A phenylalanine on one of the target's strands lay within a broad, mostly nonpolar surface, with an arginine close by. The target was a bacterial glucosamine/galactosamine-6-phosphate isomerase domain-containing protein, and the design covering that surface was a 63-residue minibinder. All structures and outcomes here were predicted by a model, not measured in an experiment.

Target sequence: MKIEVAETHPASFRKYLQERFLSYAVGAKAHLVNGEKDIANHFAELTRDIRRAPLDLSLIGIGENAHIAFNDPPADFNSTEAYKVVELDVACKGQQVREGWFESLEKVPNQAITMTVRQILDSATIISCVPYQVKANAIKLTLRDETTAQVPASILKTHKDWRLFLDQESASELDV

Starting binder: SDIERPVTFDADEDDPDATLRLVVGINKDGEFVVEPHMKDDDGNWVVIFRLERKLRLAFINLH

Folding the sequences together gives this model.
């Protein structure tokens, strides 16, 4: 079966990290997601590396549709794998274009590799810094009492040490 | 600060209106430094807290 694996966010994010951070981080060991590789071998390697020991810290953003990583609504909270291939929805593709990873919607691949929700939750501390007005509705939905696959980031409330930082714009839809 | 070549995530470094950023870097001892910052009323960046130690760290879709 032929899989169109996205080089979108992981490949552009790899370049961003390499240019802005990793080139200066002598001695750090990096494990990057690469949609261009043989998927089965790549997943096995990534899974082994991430599960070798507990993560201390995960830094994670929250999408405009409340996705985390590429787990769009409705998210799969049940997969026990560390990574999987997902289909990107129009909202996620639109965000990739607005954030400058791709020139246009037609250039965004239909699929991406994502870290699964279960694997995201498997770290000692999670930090989310979520600025700007465009995130305000997602933050409102995330912080309601209900935890639901329709609001993927809402699962982060179940984590023992999730630290969320907002600006006035991203907090603007929360109750006073 | 004691961070060599910090990198800002979740905020545009060139955005003069930004009031929240996540700063990540490596200190002289090769340890990760992770600092959320907020801008105070005077326009100065204030460190909210700092994690500075050896870490197994994941970057997961920060934008």
């Amino acid at each position: 079966m032929k899989i169109e694996v996205a080089e979108t966010h992981p490949a552009s994010f790899r370049k961003y990290l390499q240019e802005r951070f990793l080139s200066y981080a002598v001695g750090a060991k990096a494990h990057l997601v690469n949609g261009e590789k043989d998927i089965a071998n790549h997943f096995a390697e990534l899974t082994r590396d991430i599960r070798r020991a507990p993560l201390d810290l995960s830094l994670i953003g929250i999408g405009e549709n409340a996705h985390i990583a590429f787990n769009d609504p409705p998210a799969d909270f049940n997969s026990t794998e560390a990574y999987k291939v997902v289909e990107l929805d129009v909202a996620c593709k639109g965000q990739q274009v607005r954030e400058g990873w791709f020139e246009s919607l037609e250039k965004v691949p239909n699929q991406a590799i994502t870290m699964t929700v279960r694997q995201i939750l498997d770290s000692a501390t999670i930090i989310s810094c979520v600025p700007y007005q465009v995130k305000a509705n997602a933050i409102k939905l995330t912080l309601r009492d209900e935890t639901t696959a329709q609001v993927p980031a809402s699962i982060l409330k179940t984590h023992k040490d999730w630290r969320l930082f907002l600006d006035q714009e991203s907090a603007s839809e929360l109750d006073v | 600060s004691d961070i060599e070549r910090p990198v800002t995530f979740d905020a545009d470094e060139d955005d003069p209106d930004a009031t929240l950023r996540l700063v990540v870097g490596i200190n002289k001892d090769g340890e990760f430094v992770v600092e959320p910052h907020m801008k105070d009323d005077d326009g100065n960046w204030v460190v909210i807290f700092r994690l500075e130690r050896k870490l197994r760290l994941a970057f997961i879709n920060l934008h």

The binder's fifth strand paired backbone to backbone with target D56 through G61. Its other strands covered target F21, L57, C129 and that phenylalanine, F165. Each mutant was built on the best design so far, called the template.

The mutant D10S, E13Q, D15E and H63R was predicted to be tolerated, leaving the template unchanged. Binder Q13 traded a salt bridge with target R20 for hydrogen bonds to target Y16 and R20. Binder positions 10 and 15 loosened their contacts while R63 met target E99, so gains and losses may have cancelled.

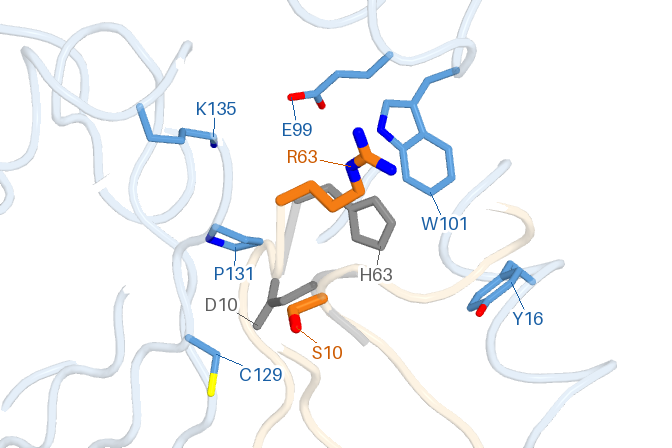
H63R and D10S near target E99, C129 and P131, with old side chains gray, new ones orange and target residues blue. These views use one predicted model apiece and draw its polar contacts as dashes; some don't hold up in repeat predictions, and the text doesn't count them.

F49D was expected to hurt. The binder's ring had rested against target I127, R163 and F165. Aspartate formed a salt bridge with that arginine and kept F165 but lost I127, and in this setting the charge pair apparently did not repay the lost packing.

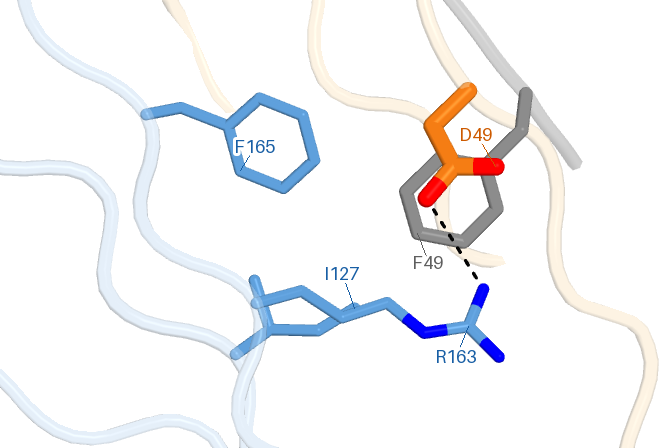
F49D beside target I127, R163 and F165.

With P36W, the binder was predicted to bind far worse. Proline had sat against target F165, and the mutant could not be placed reliably on the target. Tryptophan may be too bulky here, though there were no new contacts to confirm it.

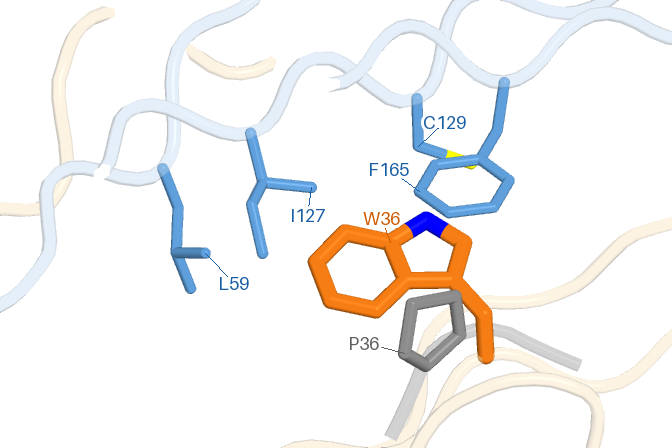
P36W among target L59, I127, C129 and F165.

L55H left predicted binding about the same. In this binder loop, packing against target D56 gave way to backbone hydrogen bonds with target E4 and D56. The exchange seemed even, and leucine stayed.

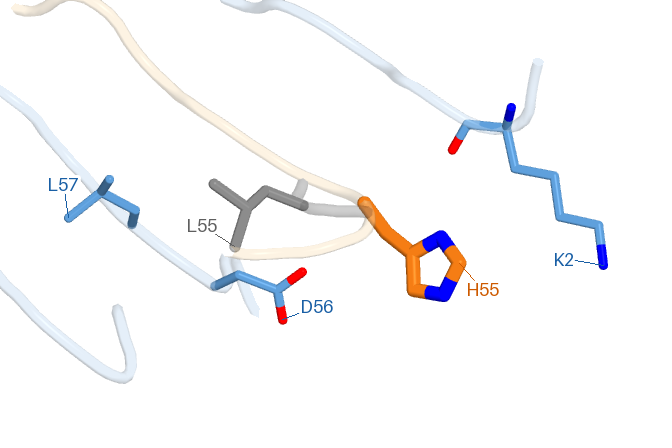
L55H near target K2, D56 and L57.

P36V was predicted to bind more tightly and became the template. Like proline, valine touched target F165, so the contacts alone hardly explain the gain. Position 36 lies in the binder's third strand, and a compact, beta-branched residue probably suits that backbone better than proline does.

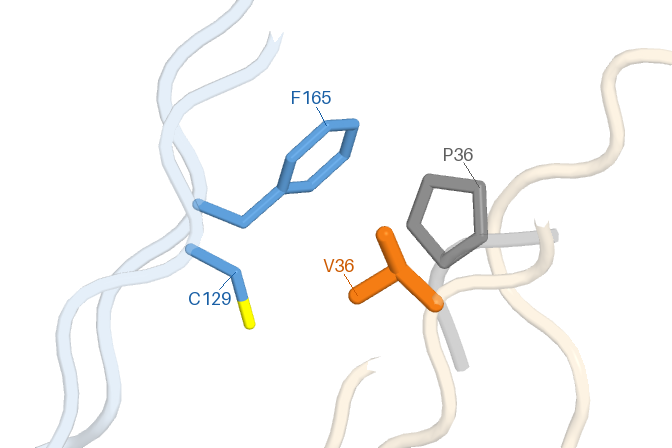
P36V with target C129 and F165.

Together, D10V and L57I were expected to help, and both were carried forward. Aspartate had only grazed target C129 and P131, whereas valine settled against this nonpolar pair. The pose shifted, and binder position 57 moved from target K2, I50 and L55 to target L57 and L59. Better hydrophobic matching is plausible, but neither substitution was tested alone.

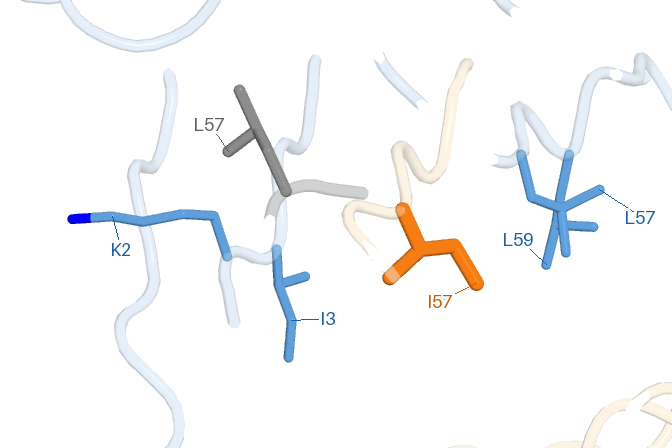
L57I near target K2, I3, L57 and L59, with the old binder laid onto the new pose.

Combining R5M, R21F, F49L and R53F was predicted to be severely damaging. Binder F53 touched target L57 but gave up the salt bridge to target D56, while L49 kept target F165 and lost I127 and R163. Contacts at binder positions 5 and 21 were unchanged, which points tentatively to the fourth strand.

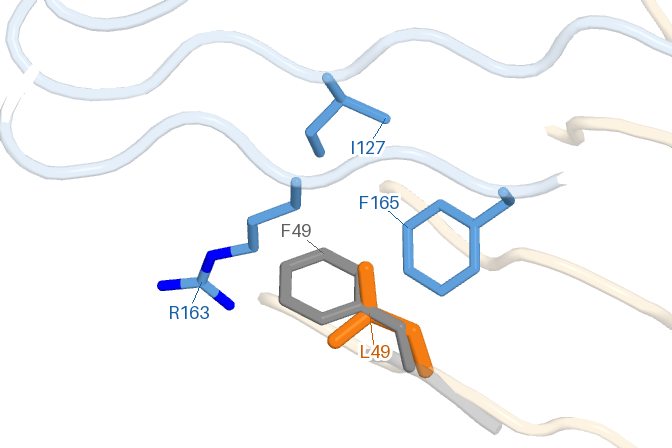
F49L beside target I127, R163 and F165.

H63F made little difference to predicted binding and was not kept. The binder's terminal residue swapped a backbone hydrogen bond to target Q95 for packing against target F13. A mobile chain end may gain little from either.

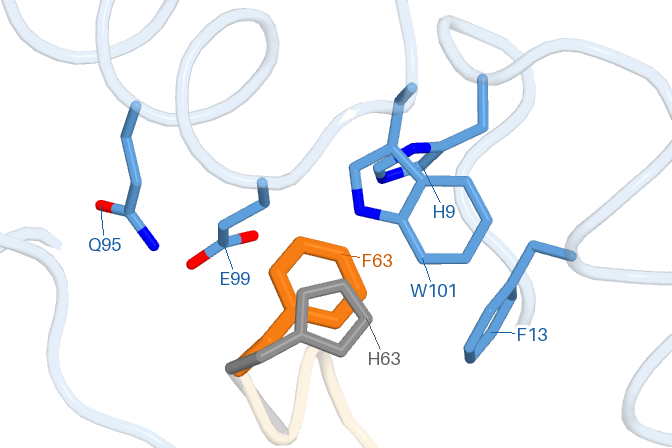
H63F near target F13, Q95 and W101.

The mutant I3M, I48T, F49D and L55M was predicted to be advantageous and became the template. Binder D49 again paired with target R163, and M55 added target L57 to its contact with target D56. Binder T48 drew back from target F165, and position 3 still had no lasting contact. Since F49D alone had been unfavorable on the starting design, either its new surroundings suited it or its companions outweighed its cost.

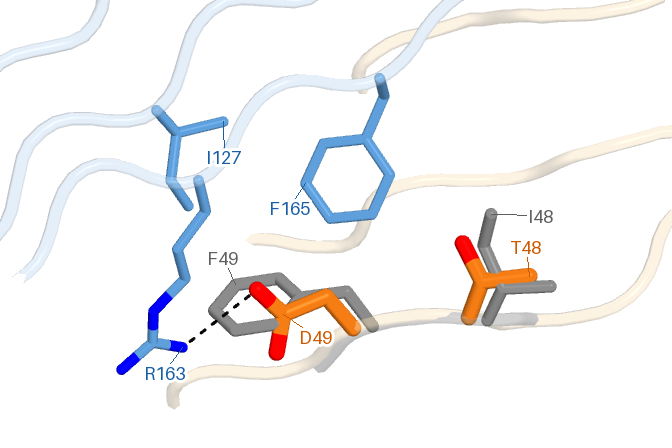
F49D and I48T beside target I127, R163 and F165.

D15W, F32V, M38L and R53H made the design less likely to bind, by the model. The hydrogen bond from binder position 15 to target Y132 vanished, as did the salt bridge from position 53 to target D56. The smaller V32 kept target I3 but lost M1 and F21, while binder position 38 remained peripheral. Any of these losses could have contributed.

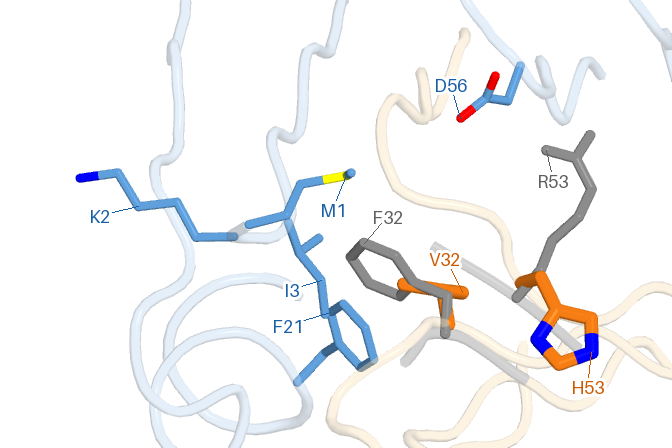
F32V and R53H near target M1, I3, F21 and D56.

T19Y with L20V was predicted to be neutral, so the template stood. Binder position 19 only brushed target D167 either way. The shorter V20 kept target C129 and gained D167 but lost P131, F165 and L166, suggesting that leucine's full reach was dispensable.

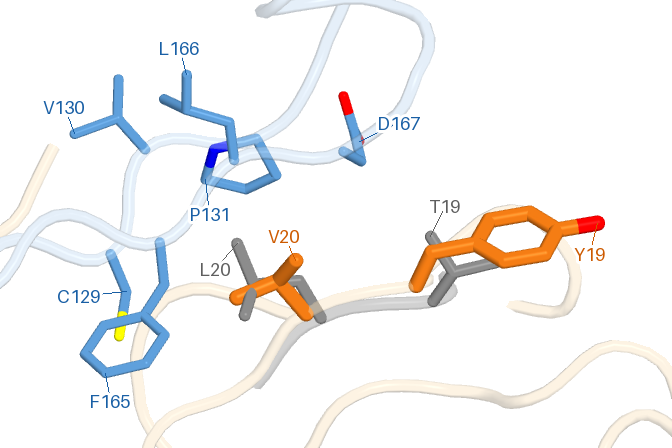
L20V and T19Y near target C129, P131, F165 and D167.

The mutant F9W, G25A, R56G and L62P was predicted to bind much more weakly. Glycine kept the strand pairing but lost arginine's salt bridge to target E4 and its hydrogen bonds to the backbone of target D49, I50 and A53. Binder P62 left target L59 and I60 for F13, binder W9 broadened its packing, and position 25 stayed marginal. Losing the arginine is a likely cause, though the others may share the blame.

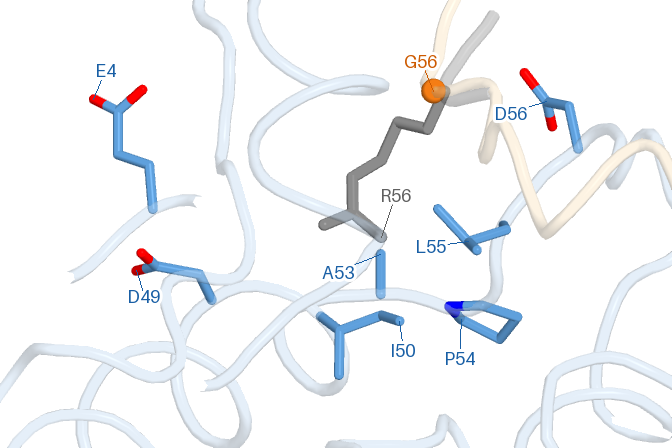
R56G with target E4, D49, I50, A53 and D56.

E31W, V36F, I60M and H63Y were together expected to hurt badly. Binder F36 kept target F165 but traded C129 for I127, and binder L22 and V34 lost contact with target L59 and L57. Binder M60 retained its strand pairing, Y63 reached target Q95 and W101, and W31 found no steady partner. Crowding at position 36 would echo P36W, but it was not isolated here.

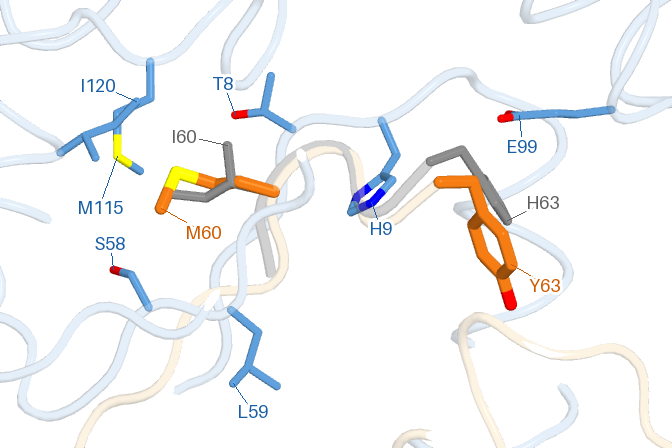
I60M and H63Y near target S58, E99, M115 and I120.

Predicted binding held roughly level with V10S, F32S, A58I and H63Q, and none was adopted. Binder S32 lost the ring's contacts with target M1, I3 and F21. Perhaps in compensation, binder S10 hydrogen-bonded to the backbone of target C129, I58 reached target I50 and L55, and Q63 met target E99.

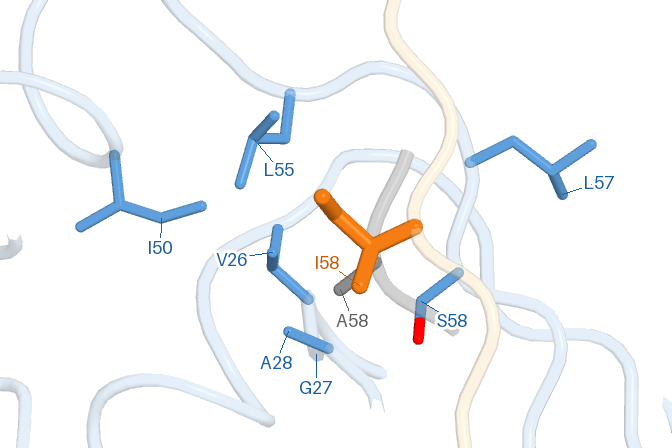
A58I near target I50, L55, L57 and S58.

R56M was predicted to bind worse. Methionine lay against target M1 and L57, but the salt bridge to target E4, the hydrogen bonds to target D49, I50 and A53, and this position's strand pairing all disappeared. A long nonpolar side chain apparently could not replace arginine's charged, hydrogen-donating tip.

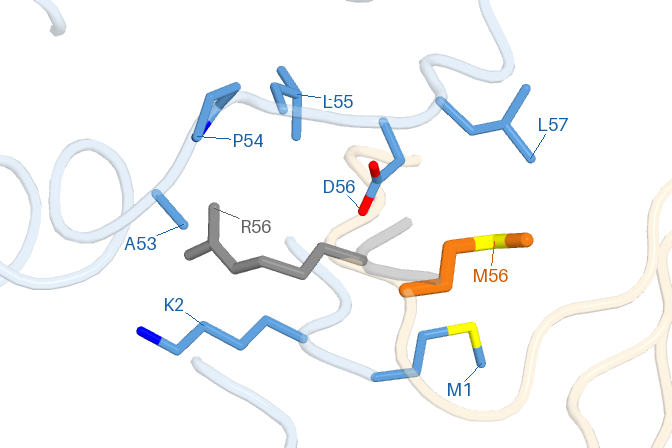
R56M near target M1, A53, D56 and L57.

A58T was predicted to be tolerated, without displacing the template. Threonine preserved the backbone bonds to target L57 and L59 and added a contact with target L55. As with isoleucine, this binder position seemed to accept a larger side chain while the pairing survived.

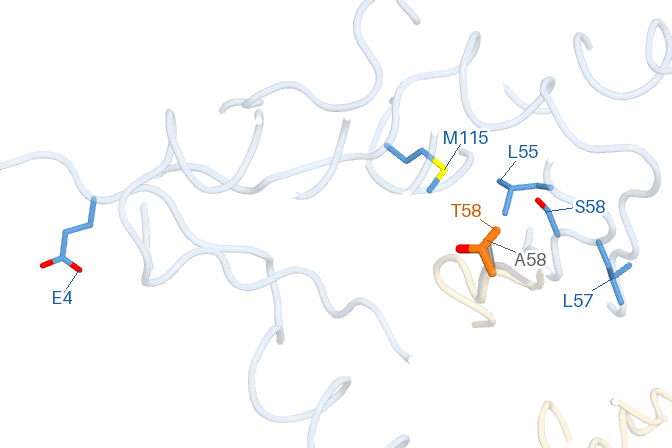
A58T beside target L55, L57 and S58.

The best design overall carried I3M, D10V, P36V, I48T, F49D, L55M and L57I. It was predicted to bind far better than the start, with a confidently modelled interface.

Final binder: SDMERPVTFVADEDDPDATLRLVVGINKDGEFVVEVHMKDDDGNWVVTDRLERKMRIAFINLH

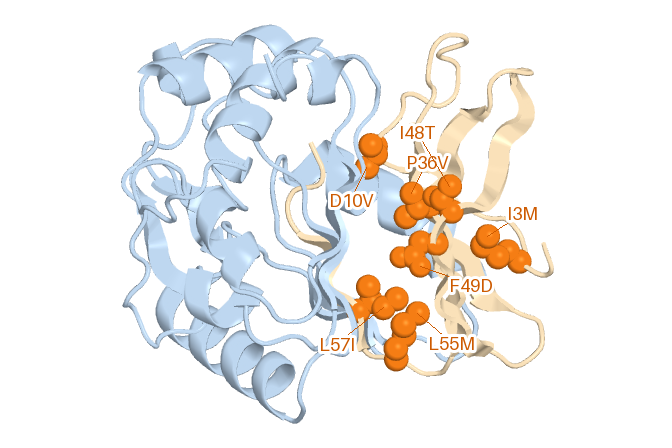
The final complex, with the target pale blue, the binder pale orange and side chains changed from the start as orange spheres.

For this target, the predictions favor a binder strand, here positions 56 to 61, paired with target D56 through G61. They favor arginine at binder position 56, reaching target E4 and the backbone around target A53. Arginine at binder position 53, facing target D56, also looks worth keeping, although it was only replaced alongside other substitutions.

Over target C129, P131 and F165, the predictions favor compact nonpolar side chains, most clearly valine at binder position 36 and less certainly at 10. Isoleucine at binder position 57 fits against target L57 and L59. Position 49 can hold phenylalanine or, depending on context, an aspartate facing target R163, while binder positions 20, 58 and 63 appear more forgiving. The main things to avoid are large aromatics at position 36 and substitutions that strip the two arginines of their polar contacts.